User: The target is a SnoaL-like domain-containing protein: MSTENTPQARAIALVTAYYDAFNRGDRQAMLALLSDDVAHDLNQGPRETGREAFAAFMQRMDASYRERLEDIVVMATADGTRAAAEYVVHGQYLEDDEGLPPANGQTYVLPGGAFFDIRDGRIARVSNYYNLQDWIAQVG

The starting antibody Fv, numbered sequentially along each chain, is: VH: QVQLVQSGAEVKKPGASVKVSCKASGYTSGVDFIHWVRQAPGQGLEWMGRINEVFGKTKYAPRLQDRVTMTRDTSTSTVYMELSSLRSEDTAVYYCARSRNYGYWYWGQGTTVTVSS VL: DVVMTQSPLSLPVTLGQPASISCKSSQSLTHGDIDTFLNWFQQRPGQSPRRLIYEGSKRDSGVPDRFSGSGSGTDFTLKISRVEAEDVGVYYCMQDLQIQLTFGQGTRLEIK

The two are predicted to dock like this:
């Protein structure tokens, strides 16, 4: 089965590029892969819409956390309109985040995942999921 | 790509204060910590503290916490370090350094502060 | 505080020969057997420091491949496979496991 130039292969490449940019800390490269109206589902809280909201979220994360994603596996539907990823977050909690335990440099290892909508060669939705109680137990 | 430009050299008397600035220029996107590290003549590097660019929150080295204050002005992308009650032992080159989570470390050019009677 | 101890403090090396610098920490800098919170910096005469190695063994952008980092736990090594004249300077290890960053005392590398 060919993996080049199929809708599925392009979807996998798009999400892979998104996580490569994440691991480089290249927030502009991440934003460039998103649609203007991207939907962002956080593990906690309401949906945020648009690149500006996404950029503000990344600023909040960068203020409190130092993270790298390992063991990334990307999957996609044959028509390339949906994708999913599994990974393991390796992180450090460096600055108090509202409503969470105090930061004291605690390190953590946390499995996570995300689901994606893909439209016109761009990511139109990122919905993130992880076990918050497991994280709290590690840093608390 | 990213440059950190620090204010010029200072000569101070014991008991005075000094305020050093550090301005990000070039590609200043994203959110980082700005660290301050000093180096006395012929000595190694001593971390003084850091400031979070987004929230303005600080962490200081315990040895300096009673005398150091770090602030920021987001409108000018500038961070300040103020050290009070200066002693001759505070004579050093003061560096700011910007770190991005797992990404990079960039250093300013250094600011020489001389404390002499 | 995590104490970082370097050896040697002074390292004269013949041009073109290898150099090796040791850094020991007072507590493990390895988490989960893969995360390593150890960095190496180079400070050439009259210049600001420059990061060479992060995460124990990863070279920073633009760093020549003659520089390599290795080690785990509390024991780390920076190696230069063939010393060049431009490598003269002071080398520092630094831990970033804790919010309070600490540096080794430095190793002065000189030619001869």
């Amino acid at each position: 089965m060919s993996t080049e130039n199929t809708p599925q292969a392009r979807a996998i490449a798009l999400v892979t590029a998104y996580y490569d940019a994440f691991n480089r800390g290249d927030r502009q490269a991440m934003l460039a892969l998103l649609s203007d109206d991207v939907a962002h589902d956080l593990n906690q809280g309401p949906r945020e819409t648009g690149r500006e909201a996404f950029a503000a979220f990344m600023q909040r994360m960068d203020a409190s956390y130092r993270e790298r994603l390992e063991d990334i596996v990307v999957m996609a539907t044959a028509d390339g309109t949906r994708a999913a990823a599994e990974y393991v977050v390796h992180g450090q909690y460096l600055e108090d985040d509202e409503g969470l335990p105090p930061a004291n440099g605690q390190t953590y290892v946390l499995p996570g995942g995300a689901f994606f909508d893909i439209r016109d060669g761009r990511i139109a939705r990122v919905s993130n999921y992880y076990n918050l109680q497991d994280w709290i137990a590690q840093v608390g | 790509q990213v440059q950190l430009v620090q204010s010029g050299a200072e000569v101070k008397k014991p008991g005075a204060s000094v305020k050093v600035s550090c301005k990000a220029s070039g590609y200043t996107s994203g959110v980082d910590f700005i660290h301050w590290v000093r180096q006395a003549p012929g000595q190694g590097l001593e971390w003084m503290g850091r400031i979070n660019e987004v929230f303005g929150k600080t962490k200081y080295a315990p040895r300096l916490q009673d005398r150091v204050t770090m602030t920021r002005d987001t409108s000018t992308s500038t961070v300040y370090m103020e050290l009070s009650s200066l002693r001759s032992e505070d004579t050093a080159v003061y560096y700011c350094a910007r770190s991005r989570n797992y990404g990079y470390w960039y250093w300013g050019q250094g600011t020489t502060v001389t404390v002499s009677s | 505080d995590v104490v970082m101890t370097q050896s040697p403090l002074s390292l004269p090396v013949t041009l073109g020969q290898p150099a090796s610098i040791s850094c020991k920490s007072s507590q493990s800098l390895t988490h989960g057997d893969i995360d390593t919170f150890l960095n190496w910096f180079q400070q050439r005469p009259g210049q600001s420091p420059r990061r060479l190695i992060y995460e124990g063994s990863k070279r920073d952008s633009g760093v020549p491949d003659r520089f390599s980092g290795s080690g785990s736990g509390t024991d780390f090594t920076l190696k230069i496979s063939r010393v060049e004249a431009e490598d003269v300077g002071v080398y520092y290890c630094m831990q970033d496991l804790q919010i309070q960053l600490t540096f080794g005392q430095g190793t002065r590398l000189e030619i001869k």

Reply: All structures and binding effects described here come from prediction rather than measurement.

User: The first step is heavy-chain Y102W. The tyrosine lies against target R66, E67 and R68 and hydrogen-bonds to the H90 backbone. What happens?

Reply: The substitution is computed to be favorable and enters the baseline. Tryptophan keeps the packing but loses the hydrogen bond. Heavy-chain R100 now bonds to the target G25 backbone, though it also nears the like-charged R27, and light-chain E55 settles against target R68. The broader ring may cover this strand better.

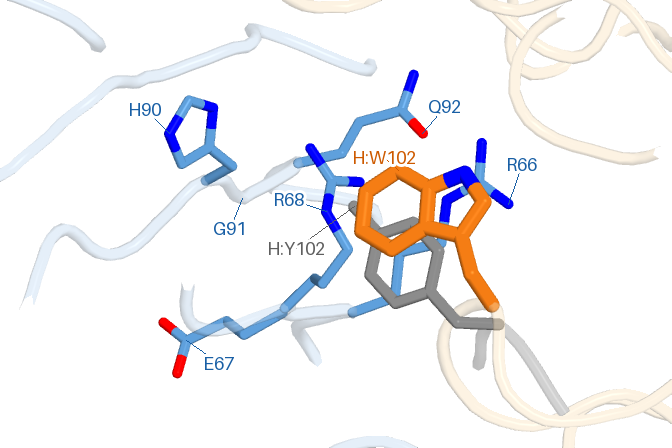
Heavy-chain Y102W near target R66, E67, R68 and H90, with the old side chain gray, the new one orange and target residues blue. Only one of the repeated predictions is pictured each time, with dashes for its possible hydrogen bonds; some don't hold up in repeat predictions, and the text doesn't count them.

User: Heavy-chain F33 rests on target L94. What does F33R do?

Reply: Predicted binding is about the same, so the baseline keeps phenylalanine. Arginine forms a salt bridge with target E95 and a hydrogen bond to the A63 backbone. These gains may only offset the lost hydrophobic contact.

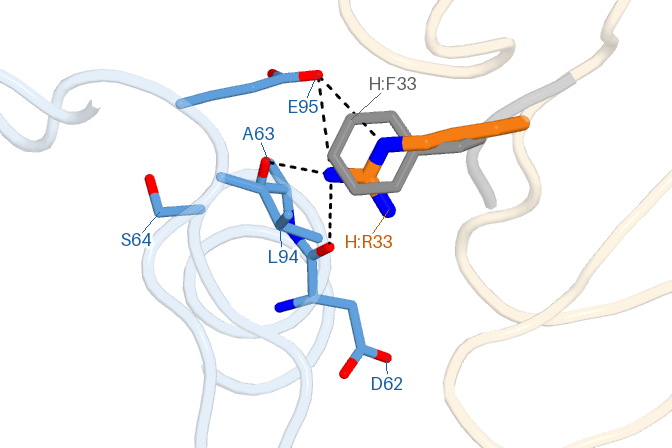
Heavy-chain F33R with target D62, A63, L94 and E95.

User: Heavy-chain N52 touches target A63 and bonds to its backbone. How about N52E?

Reply: The substitution is computed to be roughly neutral and is not kept. Glutamate still touches A63, but the hydrogen bond disappears, suggesting that it contributes little in this design.

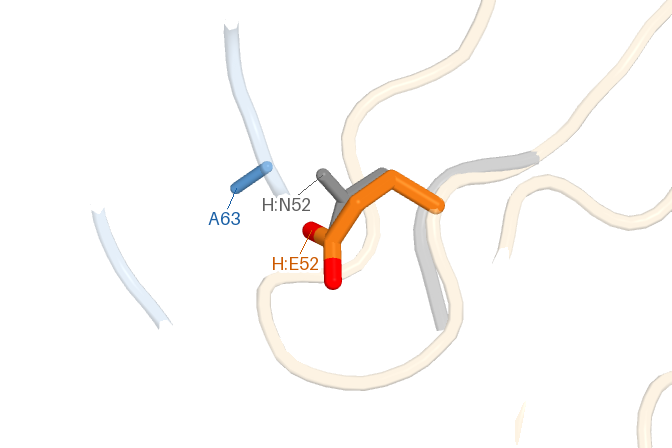
Heavy-chain N52E beside target A63.

User: Next come heavy-chain S29F, F33R and W102H together. S29 grazes target R27 and Q28, F33 contacts target L94, and W102 covers target R66 to R68.

Reply: The modelled interface improves, and all three join the baseline. F29 nestles among target R27, L31, A55 and Q59, plausibly covering helical surface beyond serine's reach. R33 pairs with target E95 and bonds to the A63 backbone, while H102 lies on target R66 and E67 and bonds to the E67 backbone. Heavy-chain N52 also gains a hydrogen bond to target E95. This step cannot assign credit to any one substitution.

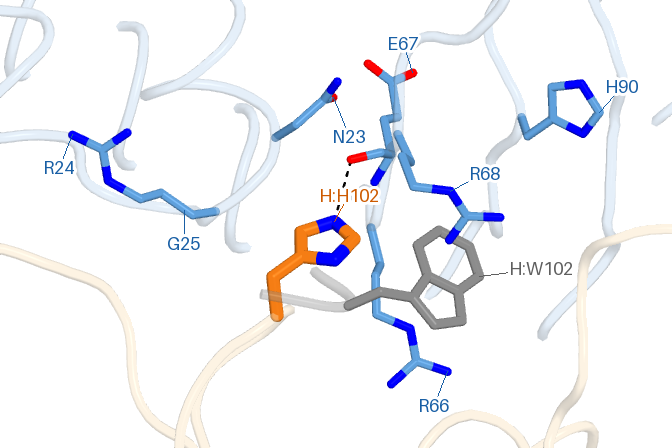
Heavy-chain W102H with target R66, E67, R68 and H90.

User: Heavy-chain K59 only brushes target A103. What comes of K59F?

Reply: It is expected to help and is carried forward. Phenylalanine makes only glancing contact with target L94 and E95, while heavy-chain R33 gains a bond to the target D62 backbone. Contacts elsewhere with target D96 and L94 are lost. The benefit may be indirect, as the contacts do not clearly explain it.

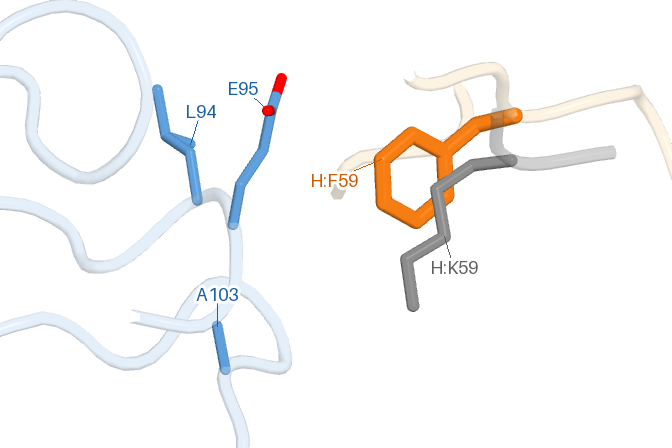
Heavy-chain K59F with target L94, E95 and A103.

User: What about heavy-chain R33Y and H102W with light-chain I34G? R33 engages target D62, A63 and E95, H102 meets target R66 to R68, and I34 touches target E70 and H90.

Reply: The combination is predicted to impair binding greatly, and the baseline stands. The antibody cannot be placed reliably, so its new contacts are unknown. Losing arginine's charge or isoleucine's packing could contribute, but the effects cannot be separated.

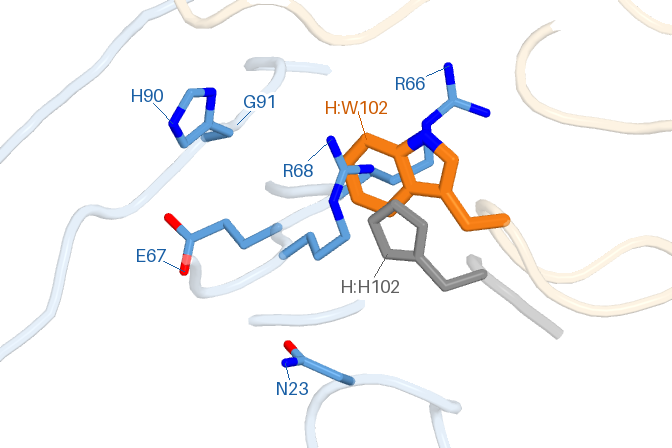
Heavy-chain H102W, overlaid on the baseline's pose, with target R66, E67, R68 and H90.

User: Consider heavy-chain F29L, V31I and N101W. F29 covers target R27, L31, A55 and Q59, and V31 touches target Q59 and D62. N101 lies against target R66 and bonds to the D62 and Y65 backbones.

Reply: These are computed to be strongly unfavorable together and are dropped. No dependable binding geometry emerges. Tryptophan probably cannot reproduce asparagine's compact hydrogen bonding, although the other two substitutions may also matter.

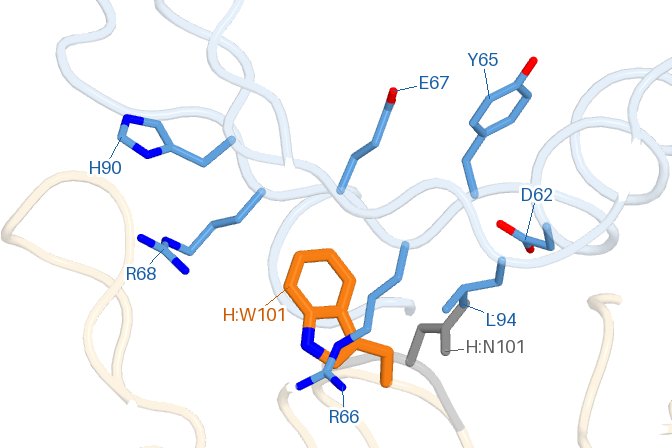
Heavy-chain N101W with target D62, Y65 and R66.

User: Heavy-chain R33 bonds to the target D62 and A63 backbones and pairs with E95. What does R33K do?

Reply: It is expected to hurt, so arginine stays. Lysine keeps the salt bridge and the A63 bond, and leans on A63, but misses D62. Arginine's branched tip, with its several hydrogen-bond donors, probably spans these partners better.

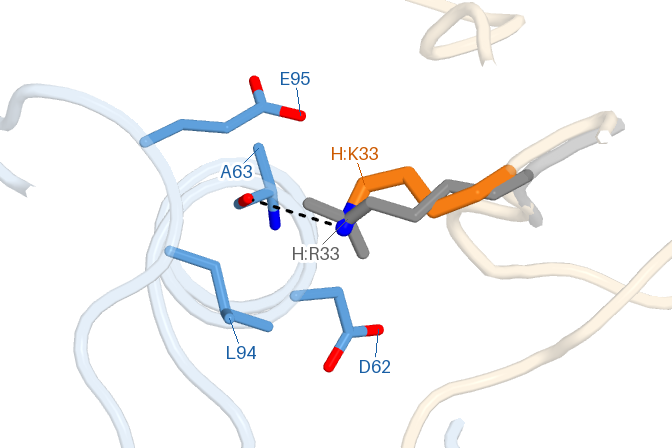
Heavy-chain R33K with target D62, A63 and E95.

User: Heavy-chain N52 now touches target E95 and hydrogen-bonds to it. And N52S?

Reply: The modelled interface deteriorates sharply, and asparagine remains. The variant's placement is too uncertain to read contacts from. Serine may be too short to reach E95. The neutral N52E result comes from an earlier baseline lacking that bond, so it need not imply tolerance here.

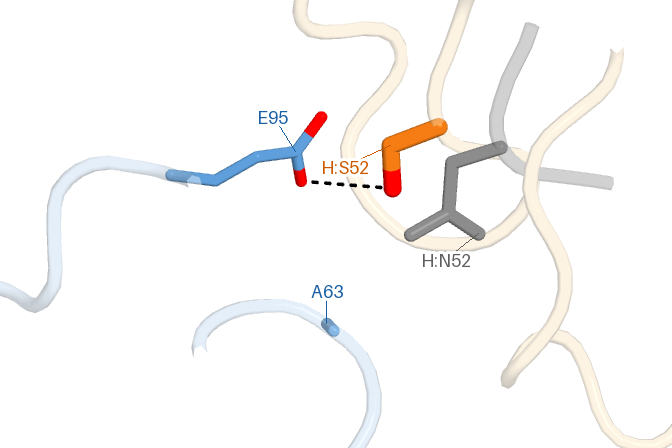
Heavy-chain N52S with target A63 and E95.

User: Light-chain F37 sits against target R66 and T107. How does F37E fare?

Reply: It is predicted to impair binding severely and is not adopted. No reliable complex is found. Glutamate could in principle pair with R66, but the site seems to favor a ring's flat surface over an added charge.

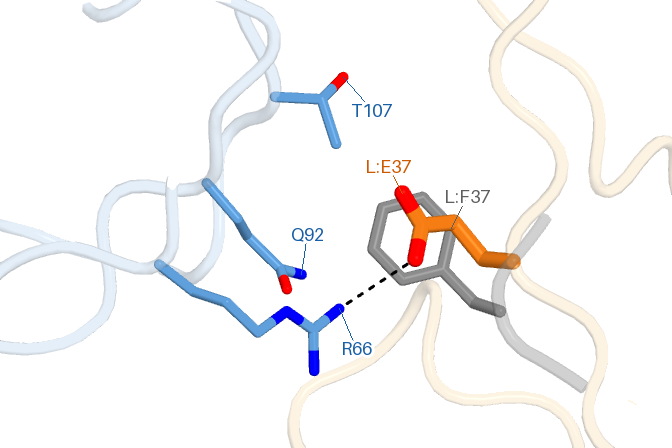
Light-chain F37E with target R66, Q92 and T107.

User: Heavy-chain K57 runs alongside target E95. What follows from K57Y?

Reply: The substitution is expected to hurt considerably, so lysine is retained. The prediction leaves the antibody's position unresolved. A flexible, positive side chain plausibly suits this acidic loop better than a bulky, neutral ring.

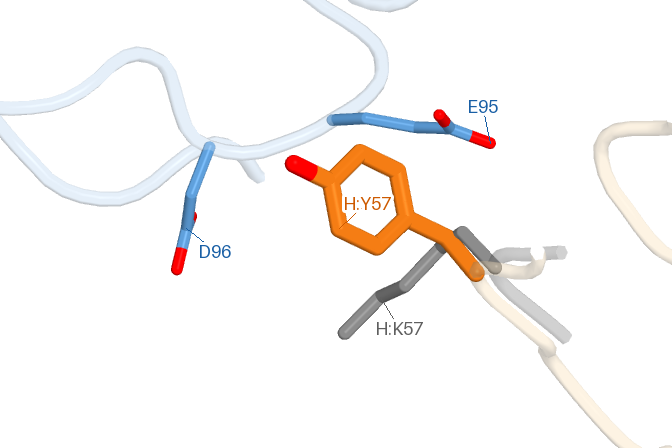
Heavy-chain K57Y with target E95 and D96.

User: What about heavy-chain R33F, restoring the starting residue where arginine engages target D62, A63 and E95?

Reply: It is computed to be highly unfavorable, and the baseline holds. Phenylalanine rests on target L94 and E95, and heavy-chain R50 gains a bond to the L94 backbone, but the polar contacts of position 33 vanish. This isolates arginine's value in the current design. Since F33R alone is neutral earlier, that value probably depends on the other substitutions, perhaps through the D62 bond that appears with K59F.

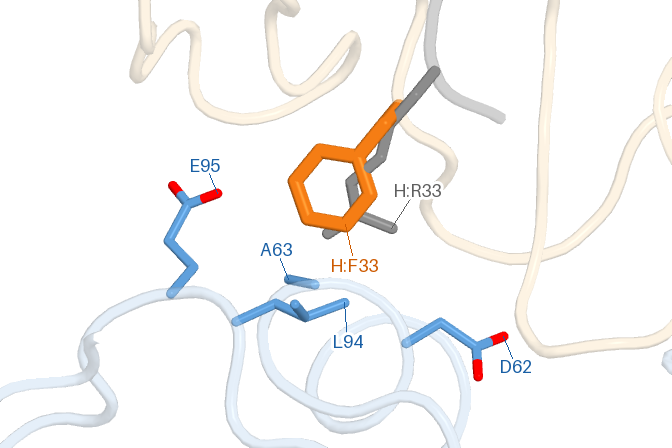
Heavy-chain R33F with target D62, A63, L94 and E95.

User: Suppose heavy-chain F29S, R33F and H102Y come together. F29 covers the target patch around L31, R33 links target D62, A63 and E95, and H102 lies along target R66 to R68.

Reply: The modelled interface deteriorates greatly, and the set is discarded. There is no trustworthy structure to inspect. This variant is simply the starting design plus heavy-chain K59F, which suggests that F59 cannot make up for reverting the other three.

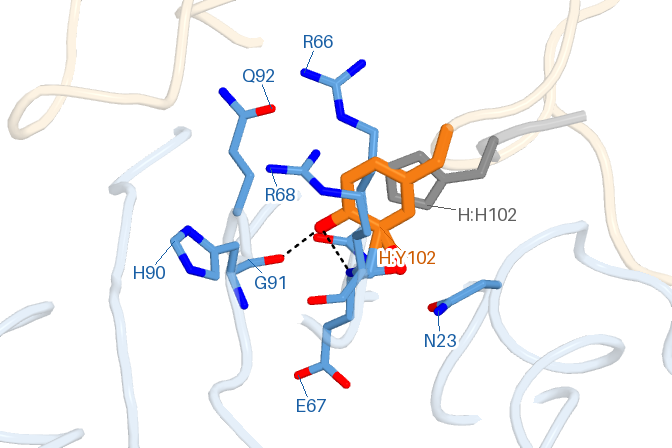
Heavy-chain H102Y with target R66, E67, R68 and H90.

User: Light-chain E55 forms a salt bridge with target R68. What happens with E55R?

Reply: It is computed to be very unfavorable, so glutamate stays. The model settles on no clear arrangement of the complex. Reversing the charge likely turns an attraction to R68 into repulsion, at a spot where light-chain K58 already brings a positive charge close.

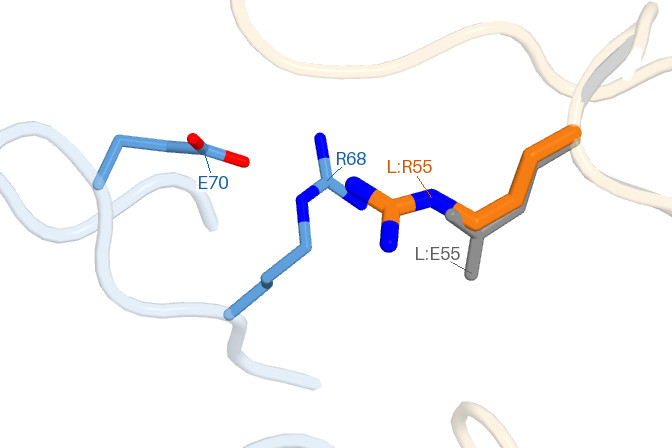
Light-chain E55R, overlaid on the baseline's pose, with target R68 and E70.

User: And heavy-chain F29S and H102Y with light-chain L101H? F29 covers target R27, L31, A55 and Q59. H102 lies along target R66 to R68 and bonds to the E67 backbone, while L101 has no consistent contact with the target.

Reply: The combination is predicted to impair binding substantially, leaving the baseline unchanged. Neither heavy-chain S29 nor light-chain H101 reliably reaches the target. Y102 keeps the bond to the target E67 backbone but now lies against R24, G25 and E67. Despite a few gains elsewhere, heavy-chain R33 loses its bond to target D62, and light-chain D96 loses its backbone bond to target R66. Uncovering the helical patch is a plausible cause, though not an isolated one.

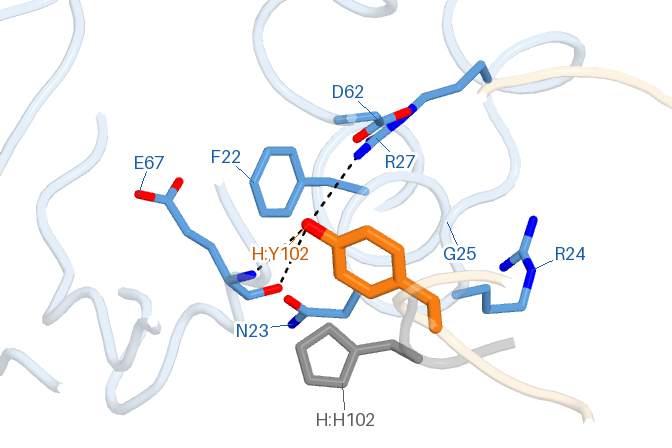
Heavy-chain H102Y with target R24, G25 and E67.

User: Which design is best overall?

Reply: The baseline carrying heavy-chain S29F, F33R, K59F and Y102H is predicted to bind far better than the start, and its interface is modelled with confidence. Its sequence is: VH: QVQLVQSGAEVKKPGASVKVSCKASGYTFGVDRIHWVRQAPGQGLEWMGRINEVFGKTFYAPRLQDRVTMTRDTSTSTVYMELSSLRSEDTAVYYCARSRNHGYWYWGQGTTVTVSS VL: DVVMTQSPLSLPVTLGQPASISCKSSQSLTHGDIDTFLNWFQQRPGQSPRRLIYEGSKRDSGVPDRFSGSGSGTDFTLKISRVEAEDVGVYYCMQDLQIQLTFGQGTRLEIK

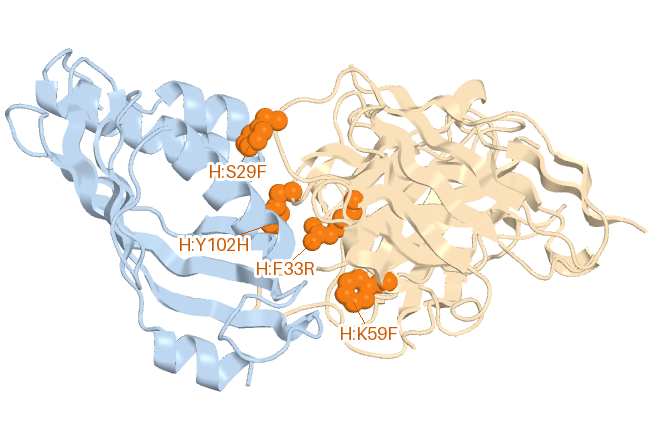
The final complex, with the target pale blue, the antibody pale orange and the side chains that differ from the start as orange spheres.

User: What does this target want from a binder?

Reply: Around target D62, A63 and E95, the predictions favor positive charge and hydrogen-bond donors: arginine at heavy-chain 33, asparagine at 52 and lysine at 57. Along the strand bearing target R66 and R68, they favor an aromatic ring at light-chain 37 and an acid at light-chain 55, alongside the untested salt bridges from light-chain D35 and D96. They also prefer phenylalanine to lysine at heavy-chain 59, for unclear reasons.

With less certainty, because the evidence comes from combined substitutions, they favor phenylalanine at heavy-chain 29 over the target's helical patch, and compact residues that bond to target backbone at heavy-chain 101 and 102, namely asparagine and histidine.

They disfavor a positive charge facing target R68, an acid in place of light-chain F37, rings replacing heavy-chain R33 or K57, and shortening heavy-chain N52 to serine. Even lysine at heavy-chain 33 is predicted to fall short, so hydrogen-bond geometry appears to matter as well as charge.